Interviewer: What is the target?

Designer: It is S-adenosylmethionine decarboxylase proenzyme from Thermoplasmata. The site lies mostly on beta strands and their adjoining loops.

Interviewer: The target sequence is: MVLEYANKEAKAGVGAVGRHLLVEMKGCSNLNDQEIIREMLKEAVEACNATLIGVEVHKFNPHGVSGMAIIGESHLSIHTWPEFGYAAVDIFTCGSRVDPYDALPVFKKVLKPREISVIEIRRGLLEDLENNISCERK

The starting minibinder, 84 residues long, is: GKFSESQRMALDSLLADVLAGMSERQGVDFSSFNFDDFDLDTPEGFAEMLDKLEEFLREQGMSDENVDSYMDFMRDIFALVAAN

Predicted structure:
């Protein structure tokens, strides 16, 4: 799916910028503990001054956790593979008041990654958004 | 009624995130599931989509435990967004 609704965000705020951090964390600890992940997500929302609507965390068999914090039109999420020490973290924010980079130190503190890679995707560059983003449906 | 624009965008983003996780973790191929069959702008249509998605995941051979887990997760997220 391509970014039809990203266009709707831009229209609503004309010139507004959405920011999406795609974060790869390797060599992590604490990836299989629901409560640690839940508290981490709450702390991350607080660190970036967003308003938490709710958080859901779920543990899978035989291992792995998915967690998501809802913050209005945006979200923070984590999906973990404890067997590889790997976590995929998404930090998607809208509007100029929330800086997604403010959440990163919390993930680093709790997960203690040996290596981290960050790709930032800027949203609301209007109609020039293209298919290098794999996330959106029509 | 219909979801607000912010609810709709949240649901789209969250659904995409969860589906990607399922594809990566469980190897599910969503190419044969047609999201266009549902009116995803309404709570009723979204709930119908989730019911059919549950059936689809069981047909794909995902364990009942993992299907229940993903569906609980998605339904909880849906309820949070719909209430706000």
């Amino acid at each position: 799916m391509v970014l039809e609704y990203a266009n709707k965000e831009a229209k609503a705020g004309v010139g507004a910028v959405g920011r999406h951090l795609l974060v790869e964390m390797k060599g992590c600890s604490n990836l299989n503990d629901q409560e640690i992940i839940r508290e981490m997500l709450k702390e991350a929302v607080e660190a970036c001054n967003a308003t938490l609507i709710g958080v859901e965390v779920h543990k899978f068999n035989p291992h792995g956790v998915s967690g998501m914090a809802i913050i209005g039109e945006s979200h923070l999420s984590i999906h973990t593979w404890p067997e590889f020490g790997y976590a995929a973290v998404d930090i998607f924010t809208c509007g100029s008041r929330v800086d997604p980079y403010d959440a990163l130190p919390v993930f680093k503190k709790v997960l203690k990654p040996r290596e981290i890679s960050v790709i930032e995707i800027r949203r609301g560059l209007l109609e020039d958004l293209e298919n290098n983003i794999s996330c959106e449906r029509k | 009624g219909k979801f607000s624009e912010s609810q709709r965008m949240a649901l789209d983003s969250l659904l995409a995130d969860v589906l990607a996780g399922m594809s990566e973790r469980q190897g599910v191929d969503f190419s044969s599931f047609n999201f266009d069959d549902f009116d995803l702008d309404t709570p009723e249509g979204f709930a119908e989509m989730l019911d059919k998605l549950e059936e689809f995941l069981r047909e794909q051979g995902m364990s009942d435990e993992n299907v229940d887990s993903y569906m609980d997760f998605m339904r909880d997220i849906f309820a949070l967004v719909a209430a706000n």

How should we read the outcomes?

Designer: All structures and binding effects here are computed, and would need confirming by experiment. Each design modifies the incumbent, the best so far, and is compared with it.

Interviewer: Is the binder mutation F to D at position 73 harmful or helpful?

Designer: Very harmful, the predictions suggest. In helix 3, F73 lies against target E56, H58, S66 and G67. With aspartate, no reliable pose emerges, perhaps because a negative charge replaces the ring beside the acidic E56. The start remains the incumbent.

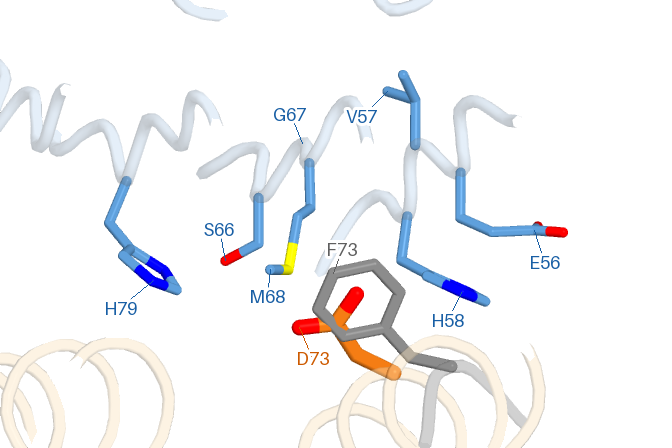
F to D at position 73, with the old side chain gray, the new orange, and target residues including E56 and H58 blue. These views use one predicted model apiece and draw its polar contacts as dashes; a bond that most other predictions lack is treated as absent in the text.

Interviewer: Do S to R at position 13 and L to F at position 80 leave binding unchanged?

Designer: No, predicted binding falls sharply. Binder S13, in helix 1, hydrogen-bonds to target H75, while L80, in helix 3, meets target G54 and E56. The bulkier pair cannot be placed confidently, and either mutation could be responsible.

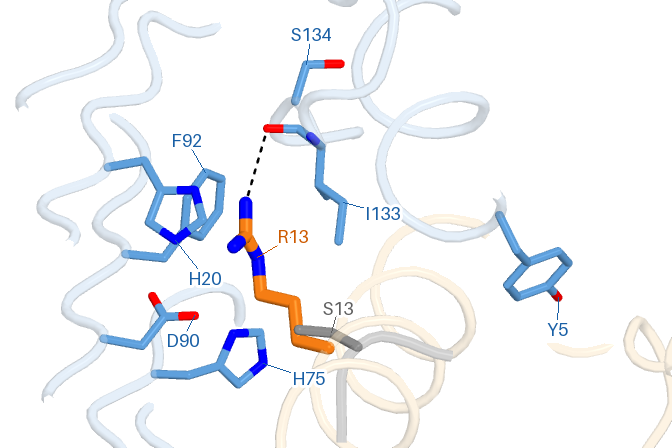
S to R at position 13, near target H20, H75 and D90.

Interviewer: What would you expect from L to V at position 14?

Designer: Expect roughly unchanged binding. Either side chain reaches target M68 from helix 1, so the smaller one seems sufficient, although binder D17 stops packing against target H79. Leucine stays.

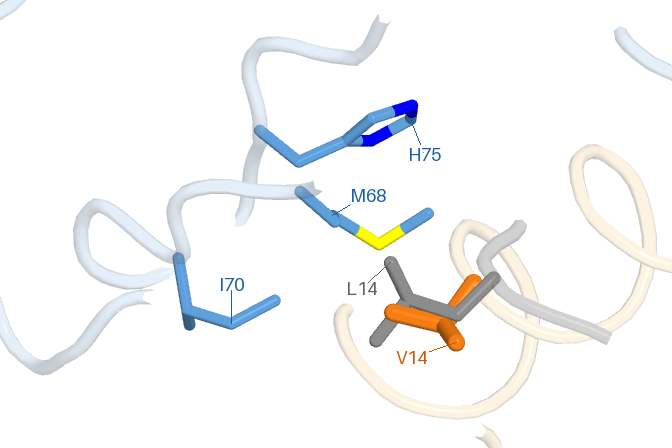
L to V at position 14, near target M68, I70 and H75.

Interviewer: Is I to V at position 77 harmful or helpful?

Designer: Neither, by prediction. Valine keeps this helix 3 position's contacts with target E56 and M68, though the binder shifts and its E24 no longer rests on target W81. Isoleucine stays.

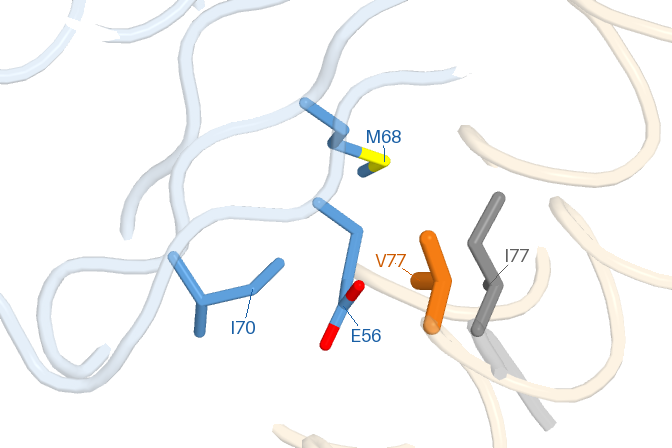
I to V at position 77, near target E56, M68 and I70.

Interviewer: Do A to E at position 20 and D to K at position 76 leave binding unchanged?

Designer: No, predicted binding goes up, and both carry forward. In helix 3, D76 sits against the similarly charged target E56. Lysine keeps the contact and plausibly relieves the repulsion. Position 20, in helix 1, has no steady partner before or after, but its contribution cannot be separated out.

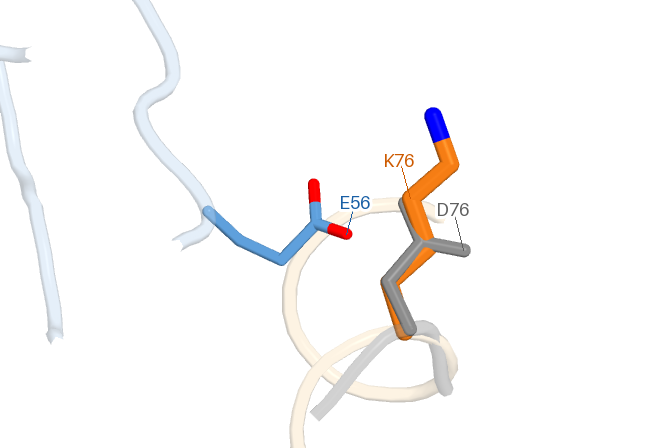
D to K at position 76, beside target E56.

Interviewer: What would you expect from E to M at position 24 with F to A at position 73?

Designer: Expect weaker binding. Methionine, in helix 1, still touches target W81 but loses glutamate's hydrogen bond to it. Alanine only grazes target E56, where phenylalanine also covers V57, H58 and S66, and the binder moves. Both losses may matter.

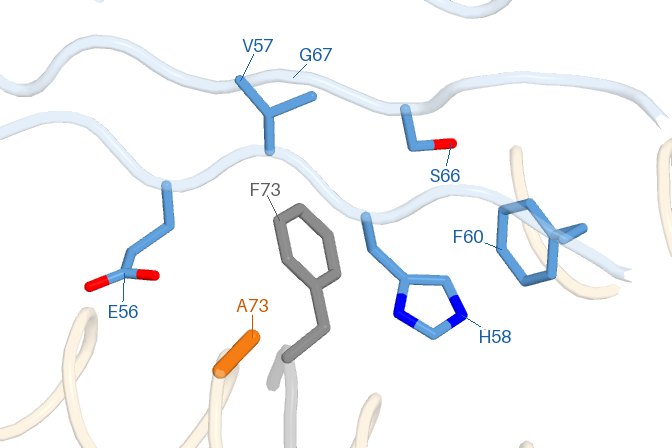
F to A at position 73, near target E56, V57, H58 and S66.

Interviewer: Is R to M at position 25, with V to L at position 81, harmful or helpful?

Designer: Harmful, as modelled. In helix 1, methionine packs more widely than arginine but gives up the hydrogen bond to target T80's backbone. In helix 3, valine rests on target I70, while leucine only brushes I70 and G72 in a shifted pose. The added packing apparently fails to compensate.

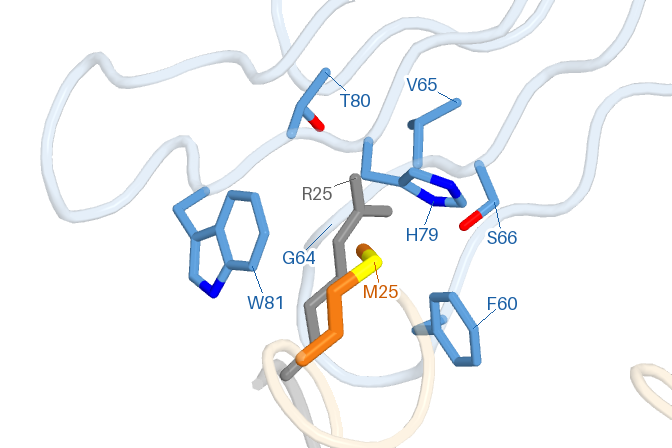
R to M at position 25, with the old binder overlaid on the new pose, near target F60, T80 and W81.

Interviewer: Do S to F at position 13 and K to N at position 76 leave binding unchanged?

Designer: No, computed binding goes down. Phenylalanine touches target H20 and H75 but cannot keep serine's hydrogen bond to H75. Asparagine gains a hydrogen bond to target E56 while removing the positive charge beside it. Either trade could be unfavorable.

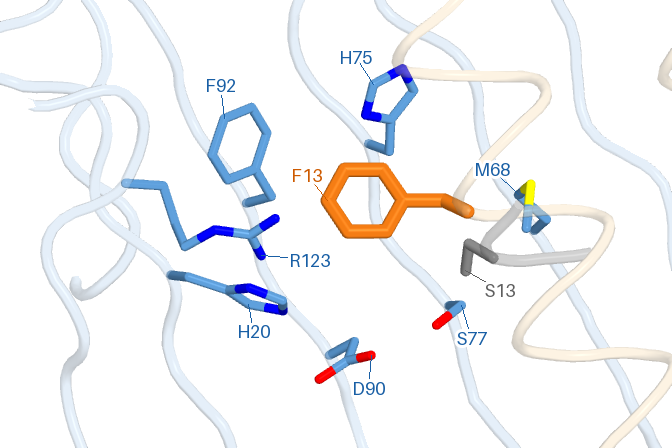
S to F at position 13, near target H20 and H75.

Interviewer: What would you expect from Y to N at position 70?

Designer: Expect much stronger binding. Tyrosine, in helix 3, leans on target F60, whereas asparagine hydrogen-bonds to target H58. A compact amide probably suits this spot because it can pair with the histidine's ring nitrogen. N70 joins the incumbent.

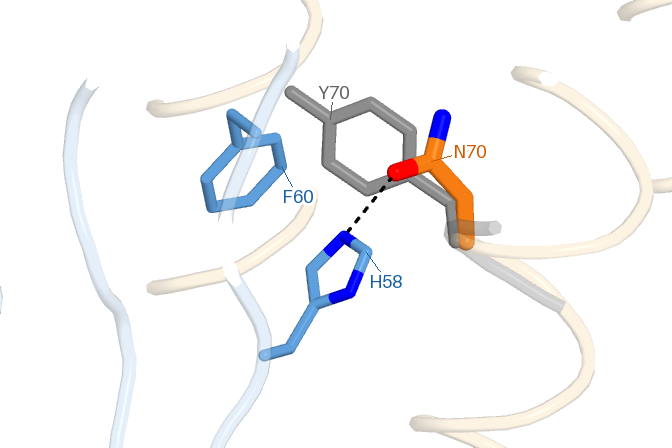
Y to N at position 70, beside target H58 and F60.

Interviewer: Is M to F at position 9, with S to A at position 13, harmful or helpful?

Designer: Very harmful, by prediction. Position 9, in helix 1, meets target F92 either way, but alanine lacks the hydroxyl that bonds to target H75. The pose changes, and binder E24 loses its hydrogen bond to target W81. Those missing bonds may explain the drop.

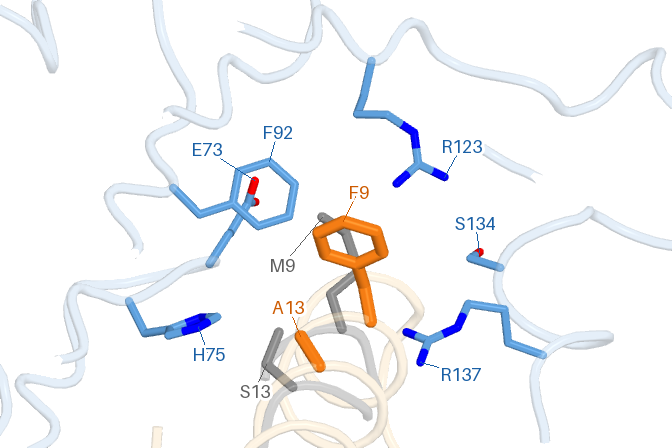
M to F at position 9 and S to A at position 13, with the old binder overlaid on the new pose, near target H75 and F92.

Interviewer: Do G to F at position 21 and V to Y at position 81 leave binding unchanged?

Designer: No, modelled binding drops steeply. Glycine, in helix 1, skims target F60 and H79; phenylalanine presses on both, plus G64 and W81. Tyrosine keeps valine's contact with target I70. Binder S13 loses its hold on target H75, so the added bulk may disturb how the helix sits.

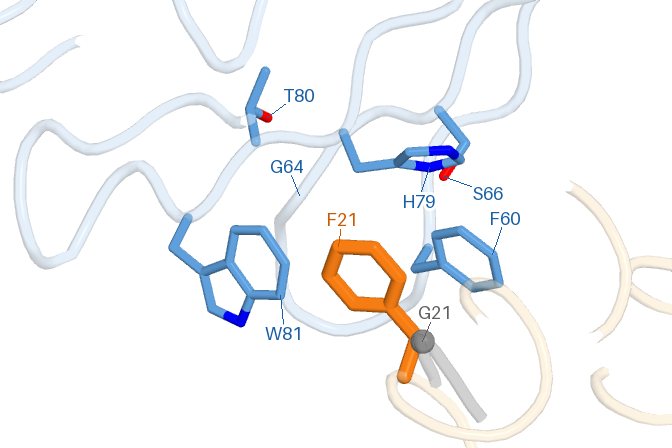
G to F at position 21, near target F60, H79 and W81.

Interviewer: What would you expect from G to D at position 21 with K to T at position 76?

Designer: Expect far weaker binding. Aspartate puts a charge against target F60's nonpolar ring, and threonine meets target E56 without lysine's complementary charge. Hydrogen bonds from binder E24 to target W81 and binder R25 to target H63 also disappear. Any of these could contribute.

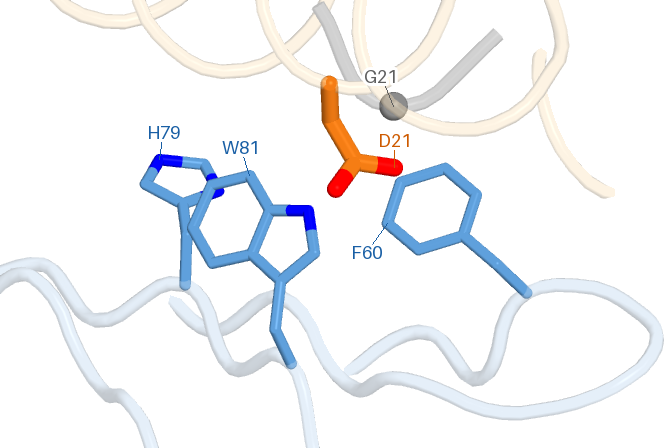
G to D at position 21, near target F60, H79 and W81.

Interviewer: Is S to W at position 13, with M to Y at position 22, harmful or helpful?

Designer: Strongly harmful, as computed. Tryptophan lies against target H20, H75 and D90, without serine's hydrogen bond. Tyrosine, in helix 1, firms up methionine's faint contact with target F60, but binder E24 loses its bond to target W81. More packing seems a poor substitute for these polar links.

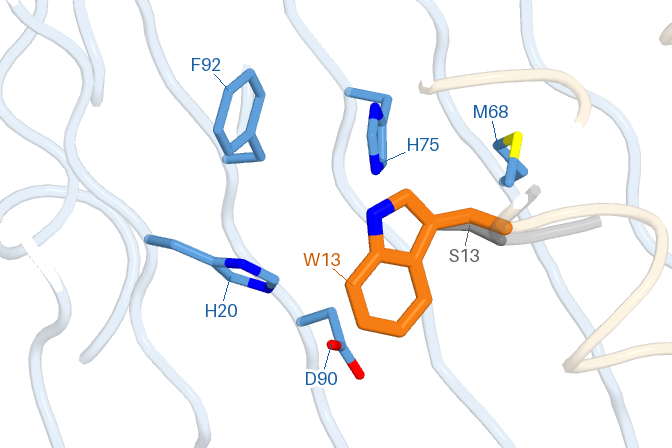
S to W at position 13, near target H20, H75 and D90.

Interviewer: Does M to I at position 22 leave binding unchanged?

Designer: No, predicted binding falls a long way. Only a glancing contact with target F60 vanishes locally, which hardly explains it. The binder also shifts, and its A10 and S13 stop packing against target H75. Isoleucine's branching near the backbone might alter the binder's internal packing.

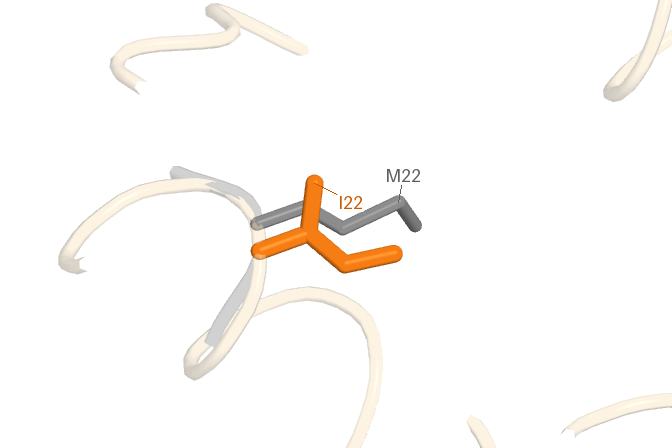
M to I at position 22, with the old binder overlaid on the new pose and no target residue close enough to draw.

Interviewer: What would you expect from D to M at position 17 with V to M at position 18?

Designer: Expect stronger binding, and both helix 1 mutations join the incumbent. Aspartate sits near the negative target D90, whereas M17 settles against target S66, M68 and H79. M18 keeps valine's contact with target F60 and adds H58. Less repulsion and longer, flexible nonpolar side chains may both help.

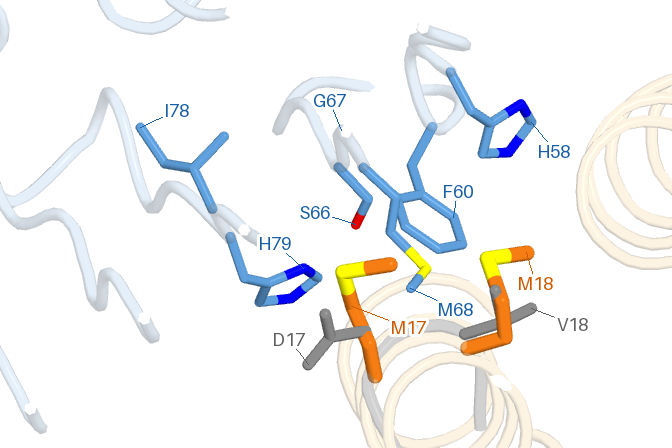
D to M at position 17 and V to M at position 18, near target H58, F60, M68 and H79.

Interviewer: Is A to H at position 10, with N to Y at position 84, harmful or helpful?

Designer: Harmful, the predictions say. In helix 1, alanine touches target H75; histidine packs more broadly and hydrogen-bonds to H75 and target G72's backbone. At the binder's tip, tyrosine keeps target I53 and adds G72. However, binder L14 loses target M68 and binder L80 loses target I70, which may outweigh the gains.

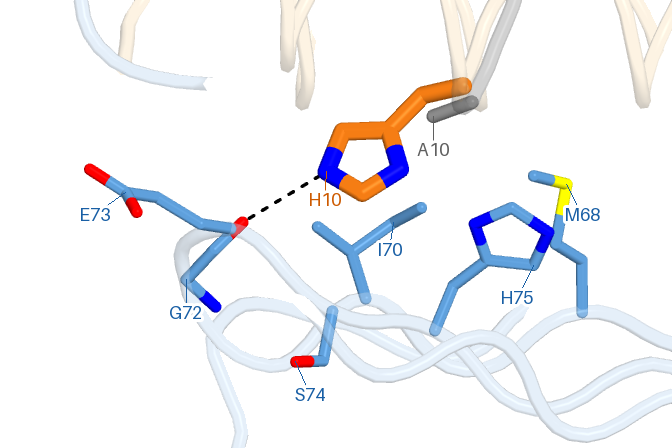
A to H at position 10, near target I70, G72 and H75.

Interviewer: Do M to Q at position 17 and I to N at position 77 leave binding unchanged?

Designer: No, computed binding weakens greatly. Glutamine keeps target H79 but loses S66 and M68. Asparagine retains isoleucine's contacts with target E56 and M68, but a polar amide probably suits that methionine poorly. Neither mutation is kept.

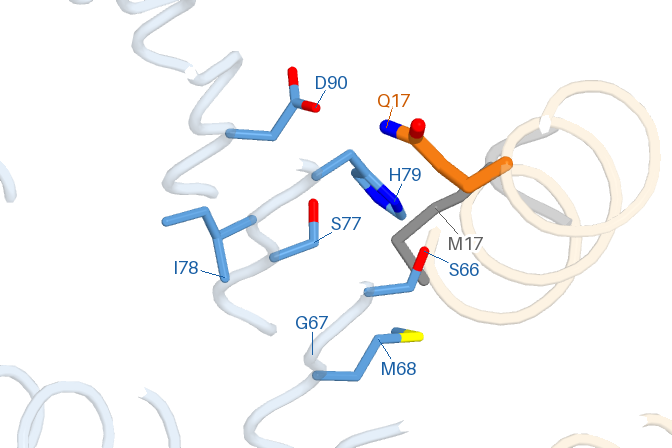
M to Q at position 17, near target S66, M68 and H79.

Interviewer: Which design is best overall?

Designer: The incumbent carrying M17, M18, E20, N70 and K76. It is predicted to bind far better than the start, with a confidently modelled interface.

Its sequence is: GKFSESQRMALDSLLAMMLEGMSERQGVDFSSFNFDDFDLDTPEGFAEMLDKLEEFLREQGMSDENVDSNMDFMRKIFALVAAN

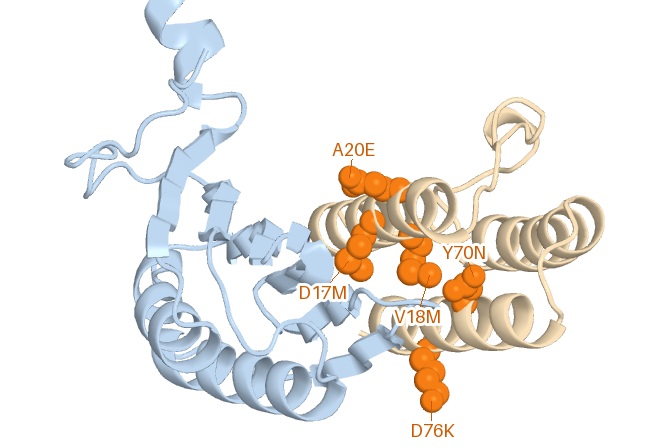
The final complex, with the target pale blue, the binder pale orange, and side chains differing from the start as orange spheres.

Interviewer: What does this target want from a binder?

Designer: The predictions favor nonpolar packing supported by specific hydrogen bonds. Binder L14, M17 and I77 cover target M68, with valine tolerated at 14 or 77. Binder M18 reaches target H58 and F60, and aromatic F73 spans target E56 to H58.

Among polar groups, they favor a small amide at 70 for target H58, the clearest single gain. They also favor serine at 13 for target H75, glutamate at 24 for target W81, arginine at 25 for target H63, T80 and E83, and lysine at 76 beside target E56, though these preferences rest on paired mutations.

They argue against acids near target E56 or D90, polar replacements around target M68, isoleucine at binder position 22 and, tentatively, replacing binder G21. Extra bulk tends to lower predicted binding when existing contacts are lost along with it.